# Mutating a minibinder against the antitermination protein NusG

A glutamate on the target reached toward the start of the binder's second helix and hydrogen-bonded directly to its backbone. Beside it lay a patch of aromatic and aliphatic side chains, with arginines elsewhere in the site. The target was the antitermination protein NusG from Eggerthellaceae, possibly a single domain of it, and the binder was a helical design of 63 residues.

Target sequence: MHAPVARFVVQVVPSREDAAARRVAALGGDAVQACFPLRRQMLRKKAGAWSYALEPLFPGYLFLASDDPEAVDQALRRSTQPDLVLGADGRLATLSDAEAALVRALADAEGVVRSSRGRIVEGDLVVESGPLVGLERLVRRVDRHHRAAWLDPSCAAEVLLGVDPSRVAASVLPAASHGIKVGLEVVSKS

Starting binder: MTVEEGVAALQEMSLLELMASYHEAYQDADSEDPEFQEYYKALTERYDERLIEAGRENRGRYR

Here is the predicted structure of the unmutated complex.
Amino acid sequence: MHAPVARFVVQVVPSREDAAARRVAALGGDAVQACFPLRRQMLRKKAGAWSYALEPLFPGYLFLASDDPEAVDQALRRSTQPDLVLGADGRLATLSDAEAALVRALADAEGVVRSSRGRIVEGDLVVESGPLVGLERLVRRVDRHHRAAWLDPSCAAEVLLGVDPSRVAASVLPAASHGIKVGLEVVSKS
Amino acid sequence: MTVEEGVAALQEMSLLELMASYHEAYQDADSEDPEFQEYYKALTERYDERLIEAGRENRGRYR
């Protein structure tokens, strides 16, 4: 139960992603197999209580699956509504195989990266539910205070495309560089 | 990590990594920290550059 493989991204006006997705689908017709924004489910504290919130994972971007990207690109270029779809030339940007695999592994059928839940067992992160189950090695850093994890897309080729998934990362280490922030609740201490 | 190290790392980032980094930095776009502003400017420039590159790569696939 997975969405079509999205190989392309389209830059659009931030906060207008749903309207832009409908526009892109209308313009591309049958050439657009899927067009959707990605959202992440995060635990947020408001007025002393935790609740789930959905927020853009990549604001201003749509993920697009197509067998005929040239047709989609041409349709977008002919559009007279540039205030929804941005860019002058090359409106479709291509994801690498590893990046496309990462999107497919993380997002559900609605384009949502759901918050994962896990625990630390003998120094190792073990994810028990959510999209990060079995993908602990992608986790660069855990921020337990903000119920977040940062994923390292640079290792996605090994983890998703060519590395034995039965190996679990030994621990989560601080990283100096950025990553992809998703929801992760670590609930057990021992 | 120094600003110089952060800026150098930008050249090695994938498209998704730059997209995510831009979003996280955007939340602090009004920061008064000059080191953050130097990083944010470099990030924004690399991000724009990468989008142009990715578009050119895709256009080449039409051939």

All structures and effects described here were predicted by a model, and though plausible, none was checked by experiment. Each round mutated the parent sequence, meaning the best design up to that point.

## Round 1: p.Tyr47Lys

Tyr47, in the binder's third helix, lay against the target's Tyr61 and hydrogen-bonded to it. Replacing it with lysine was expected to enhance affinity greatly. Lys47 kept the hydrogen bond without the packing, and binder Ala20 gained contact with target Phe58. A flexible side chain may have let the helices settle better. This variant became the parent sequence.

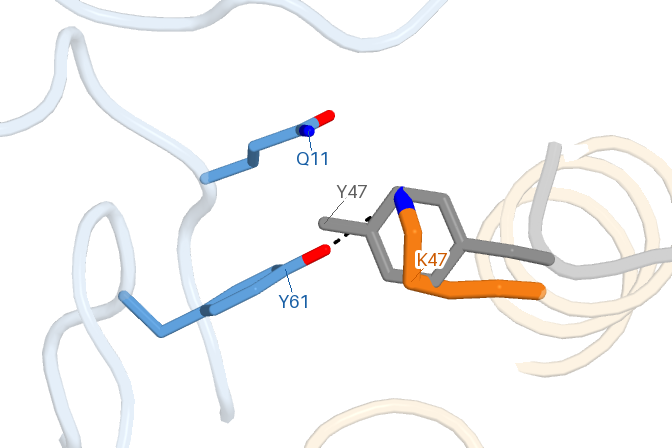
The p.Tyr47Lys site, with the old side chain gray, the new one orange, and target Gln11 and Tyr61 blue. In every panel, a dashed line is a polar contact in that particular model; the text counts only contacts that most of the models share.

## Round 2: p.Leu16Glu, p.Met19Lys and p.Arg56Lys

Binder Leu16 nestled among target Phe58, Phe63, Leu95 and Glu99, while Met19 touched target Val9, Phe58 and Tyr61. Arg56 formed a salt bridge with target Asp89. By the model, the triple mutant was far less likely to bind, and no reliable complex emerged. Burying charges in a hydrophobic patch was a plausible cause, although no mutation was tested alone.

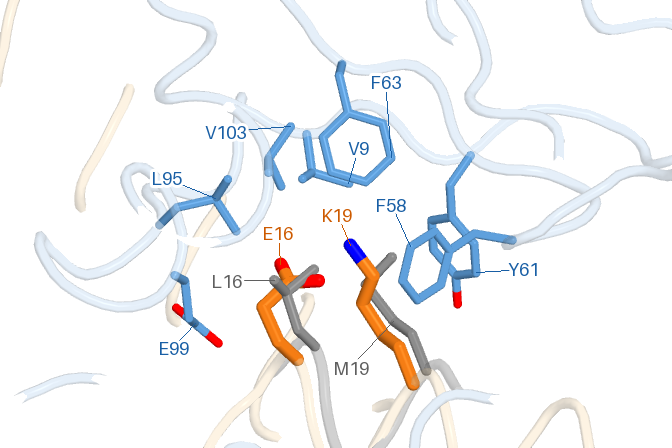
Overlay of p.Leu16Glu and p.Met19Lys near target Phe58, Tyr61, Phe63 and Leu95.

## Round 3: p.Leu16Arg, p.Ala54Trp and p.Gly55Tyr

Leu16 occupied the hydrophobic patch, Ala54 rested on target Ala93 and shared a backbone hydrogen bond with target Thr94, and Gly55 grazed that same stretch. Together, the mutations were expected to reduce affinity. The binder docked differently: Arg16 had no stable partner, Trp54 met target Leu86, and Tyr55 met target Pro82. The added charge and bulk probably did not fit the original arrangement.

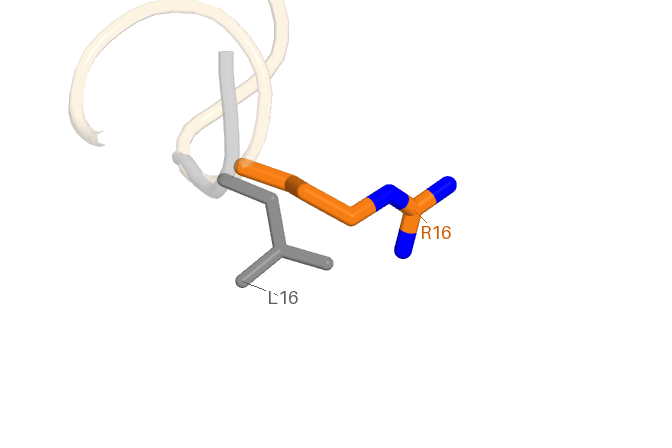
The p.Leu16Arg site, with the two binders superimposed.

## Round 4: p.Ala54Asn

Ala54, next to target Ala93 and Thr94, was now changed alone. Asparagine was expected to hurt. It still touched Ala93 and hydrogen-bonded to the Thr94 backbone, but the bond between the two backbones disappeared, as did binder Ala20's contact with target Phe58. This suggested that a small side chain let the helix approach the target strand more closely.

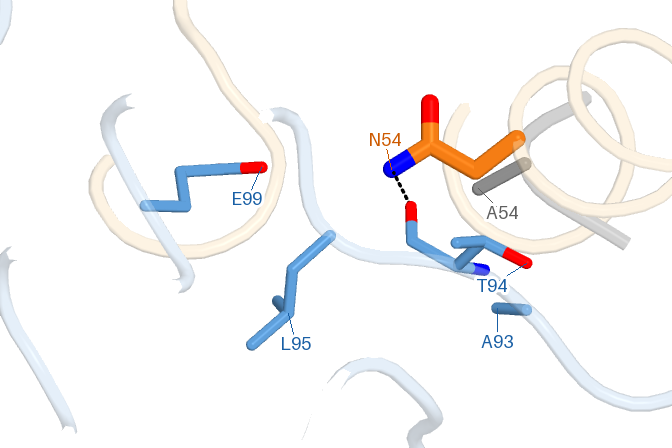
The p.Ala54Asn mutation beside target Ala93, Thr94 and Leu95.

## Round 5: p.Glu12Asp, p.Leu16Arg and p.Asn58Thr

In the parent sequence, Glu12 formed a salt bridge with target Arg167, Leu16 filled the hydrophobic patch, and Asn58 brushed target Phe8, Leu92 and Thr94. The model judged this variant less likely to bind. The binder shifted, leaving Asp12 and Arg16 without lasting contacts and Thr58 loosely near target Arg77 and Gly90. Every variant with a charge at position 16 had fared worse, which pointed to the leucine's importance without isolating it.

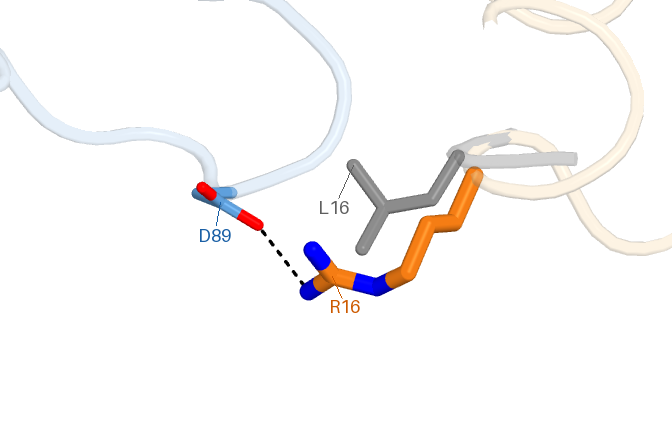
The p.Leu16Arg site in superimposed binders, with target Asp89.

## Round 6: p.Ser14Asp

Ser14, in the loop before the binder's second helix, touched target Glu99 and hydrogen-bonded to it. Aspartate was expected to leave affinity about the same. Asp14 stayed against Glu99, but lost the hydrogen bond and brought like charges together. Elsewhere, binder Asn58 gained packing with target Phe8, and binder Arg56 lost its salt bridge. Aspartate often stabilizes the start of a helix, which may have offset the repulsion. The mutation was not kept in this round.

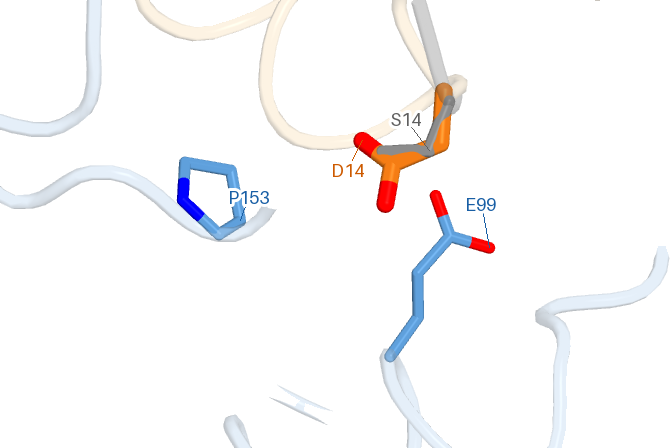
The p.Ser14Asp mutation with target Glu99 and Pro153.

## Round 7: p.Leu51Pro

Binder Leu51 leaned on target Gln11 and Tyr61. Proline here was expected to reduce affinity sharply, and the model could not place the binder with confidence. Proline lacks the amide hydrogen that a helix needs, so it probably distorted the third helix as well as removing the leucine's packing.

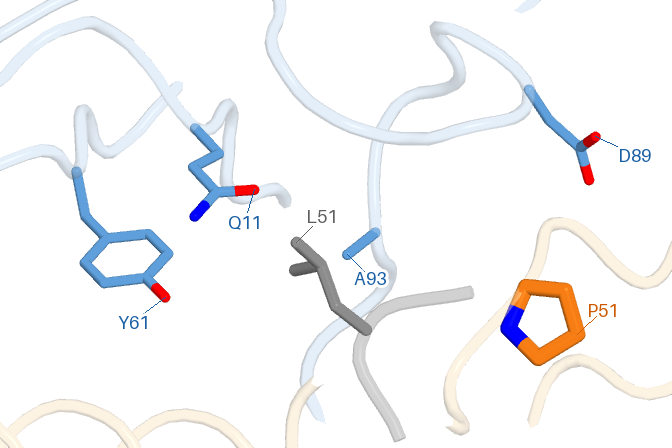
Overlay of p.Leu51Pro near target Gln11, Tyr61, Asp89 and Ala93.

## Round 8: p.Leu15Val

Binder Leu15 hydrogen-bonded to target Glu99 through its backbone. With valine, the design was much less likely to bind, by the model. Val15 kept that bond and added contact with target Leu95. Binder Ala20 lost target Phe58, Asn58 gained target Phe8, and Arg61 approached the like-charged target Arg7. These shifts did not readily explain so large an effect, though valine's beta-branched shape may have suited the helix poorly.

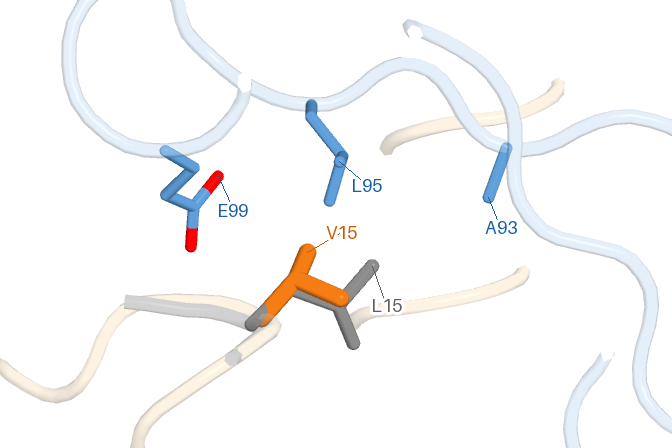
The p.Leu15Val mutation with target Ala93, Leu95 and Glu99.

## Round 9: p.Asp48Pro

Binder Asp48 made only glancing contact with target Gln11. Its replacement by proline was expected to hurt badly, and no dependable binding mode was found. With so little contact to lose, disruption of the third helix was the likely reason.

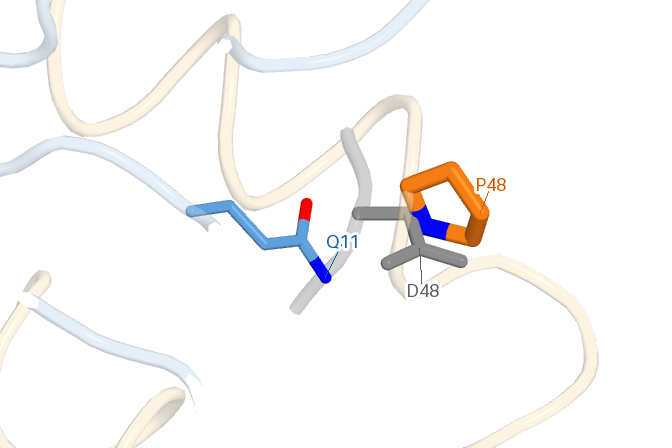
The p.Asp48Pro mutation near target Gln11.

## Round 10: p.Met13Gln, p.Met19Gln and p.Ala20Tyr

Binder Met13 touched target His178, Met19 lay on target Val9, Phe58 and Tyr61, and Ala20 fitted against target Phe58 and Ile180. The combination was expected to reduce affinity greatly, and the binder found no convincing position. The glutamines may have weakened hydrophobic packing, or the tyrosine may have crowded a tight space, but these effects could not be separated.

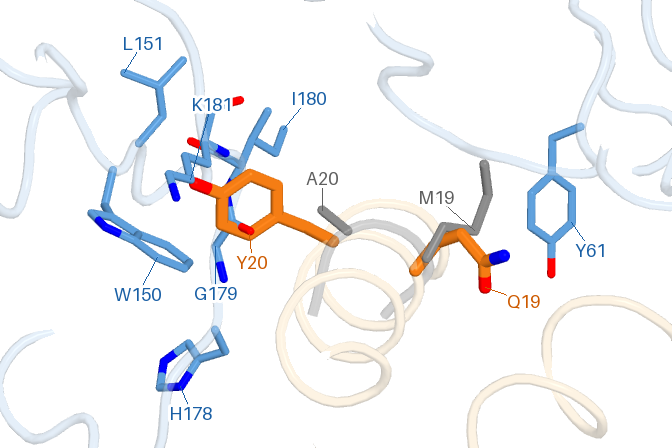
Overlay of p.Ala20Tyr and p.Met19Gln near target Tyr61, Trp150 and Ile180.

## Round 11: p.Asn58Ala

Binder Asn58 only skimmed target Phe8, Leu92 and Thr94. Alanine made the design more likely to bind, by the model. Ala58 sat snugly against target Phe8, Ala93 and Thr94, while binder Tyr62 gained contact with target Glu70 and Asp73, including a hydrogen bond to the latter. A small, helix-favoring residue apparently let the end of the helix lie closer. The mutation joined p.Tyr47Lys in the parent sequence.

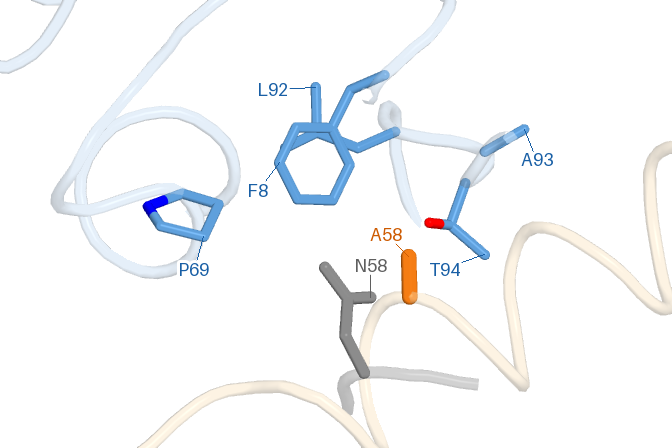
The p.Asn58Ala mutation among target Phe8, Leu92, Ala93 and Thr94.

## Round 12: p.Glu17Asp, p.Leu51Lys and p.Arg59Val

Binder Glu17 formed a salt bridge with target Arg140 and touched target Pro153 and Gly179. Leu51 contacted target Tyr61, and Arg59 bonded to the backbone of target Asp89. Changing all three was expected to hurt. Asp17 kept Pro153 and bonded to target Ser177 but lost the salt bridge, perhaps through its shorter reach. Lys51 moved to target Gln11, and Val59 merely grazed target Asp73. Binder Ala20, Tyr39 and Ala58 also lost contacts, so no single cause stood out.

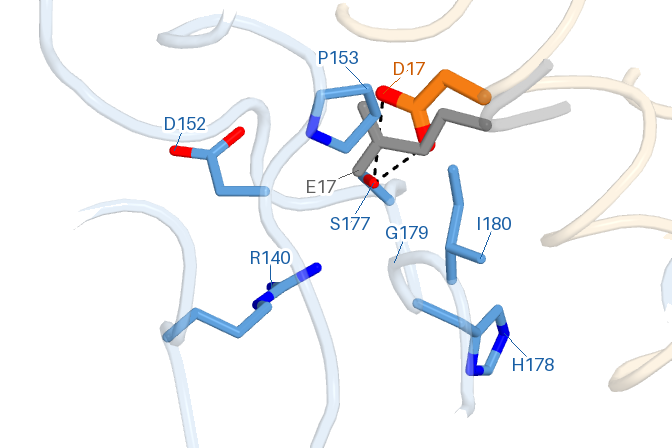
The p.Glu17Asp mutation with target Arg140, Asp152, Pro153 and Ser177.

## Round 13: p.Leu15Ile, p.Lys47Arg and p.Ala54Phe

Binder Leu15 made its backbone bond to target Glu99, Lys47 now only brushed target Tyr61, and Ala54 sat against target Ala93 and Thr94. The model rated the variant far less likely to bind and gave no trustworthy complex. Beta-branching at position 15 and a larger residue at 54 echoed rounds 8 and 4, so either could have contributed.

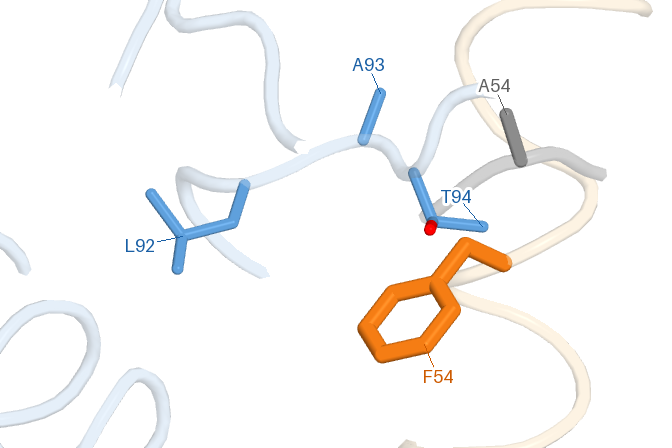
Overlay of p.Ala54Phe beside target Leu92, Ala93 and Thr94.

## Round 14: p.Gly6Ala, p.Ser14Asp and p.Ser21Ala

Binder Gly6 had no consistent target contact, Ser14 bonded to target Glu99, and Ser21 bonded to the backbone of target Gly179. This set was expected to enhance affinity. Ala6 and Ala21 lightly touched target Ala176 and Ser177, respectively, and Asp14 again lay against Glu99.

Along the target's loop, binder Ala9 gained Leu173, binder Glu17 bonded to Ser177, and binder Tyr39 switched its hydrogen bond from His178 to the Ala176 backbone. Glu17 also moved clear of the like-charged target Asp152, while Ala20 lost target Phe58. The alanines may have steadied their helices, but the gain belonged to the set, and all three mutations entered the parent sequence.

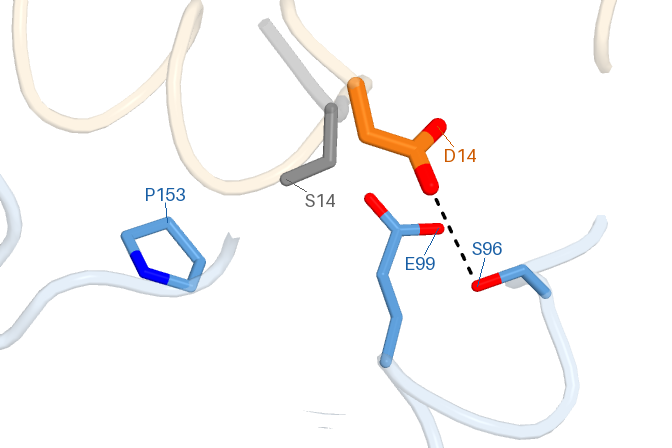
The p.Ser14Asp mutation with target Ser96, Glu99 and Pro153.

## Round 15: p.Glu57His

Binder Glu57 lay just within reach of target Thr94. Histidine was expected to reduce affinity substantially. Its own contact was equally faint, but neighboring Ala58 lost its packing with target Phe8, Ala93 and Thr94. Binder Glu17 again neared target Asp152, and Met1 met target Ala175. The harm was probably indirect, arising from a loosened helix end.

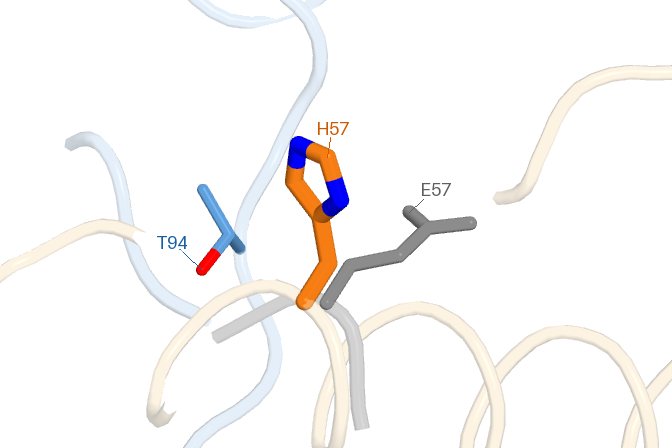
The p.Glu57His mutation near target Thr94.

## Round 16: p.Gln11Trp, p.Glu35Asp and p.Arg61Leu

Binder Gln11 and Glu35 had no regular partners on the target, while Arg61 touched target Thr94. The mutations were expected neither to help nor to hurt appreciably. Trp11 and Asp35 remained uninvolved, and Leu61 added target Phe8 while keeping Thr94. That peripheral contact may have been too small to matter, and the parent sequence was retained.

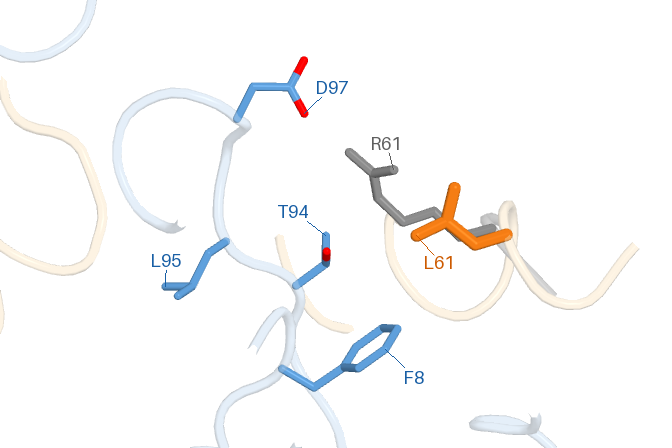
The p.Arg61Leu mutation with target Phe8 and Thr94.

## The final design: p.Gly6Ala, p.Ser14Asp, p.Ser21Ala, p.Tyr47Lys and p.Asn58Ala

The best design came from round 14. By the model, it was far more likely to bind than the starting binder, and its interface was predicted with confidence.

Final binder: MTVEEAVAALQEMDLLELMAAYHEAYQDADSEDPEFQEYYKALTERKDERLIEAGREARGRYR

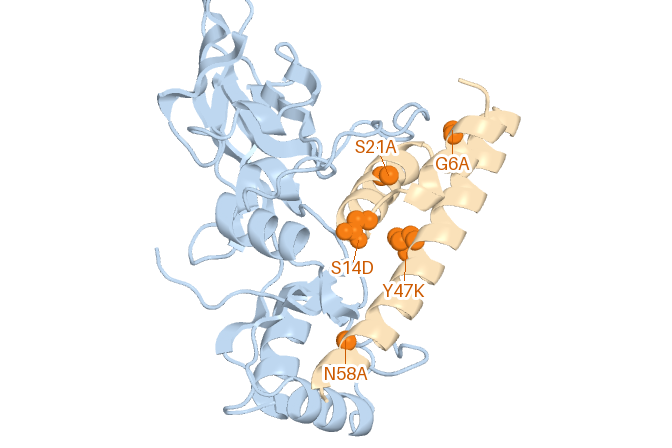
The final complex, with the target pale blue, the binder pale orange, and side chains changed from the start as orange spheres.

## What the predictions favored

In the binder's second helix, the predictions favored hydrophobic Leu16 and Met19 on the target patch of Phe58, Tyr61, Phe63 and Leu95, with a small Ala20 against target Ile180. The backbones of Leu15 and Leu16 engaged target Glu99, and the long acidic side chains of Glu17 and Glu24 paired with target Arg140 and Arg40.

In the third helix, they favored lysine over tyrosine at 47 and retained leucine at 51, both facing target Tyr61. Alanines at 54 and 58 suited the close approach to target Ala93 and Thr94, with binder Tyr62 reaching target Asp73.

The changes to avoid, by the model, were proline within the third helix, valine at 15, asparagine at 54 and histidine at 57. Charge at 16, polar residues at 19, and bulky rings at 20, 54 or 55 also looked unfavorable, although that evidence came only from combined mutations.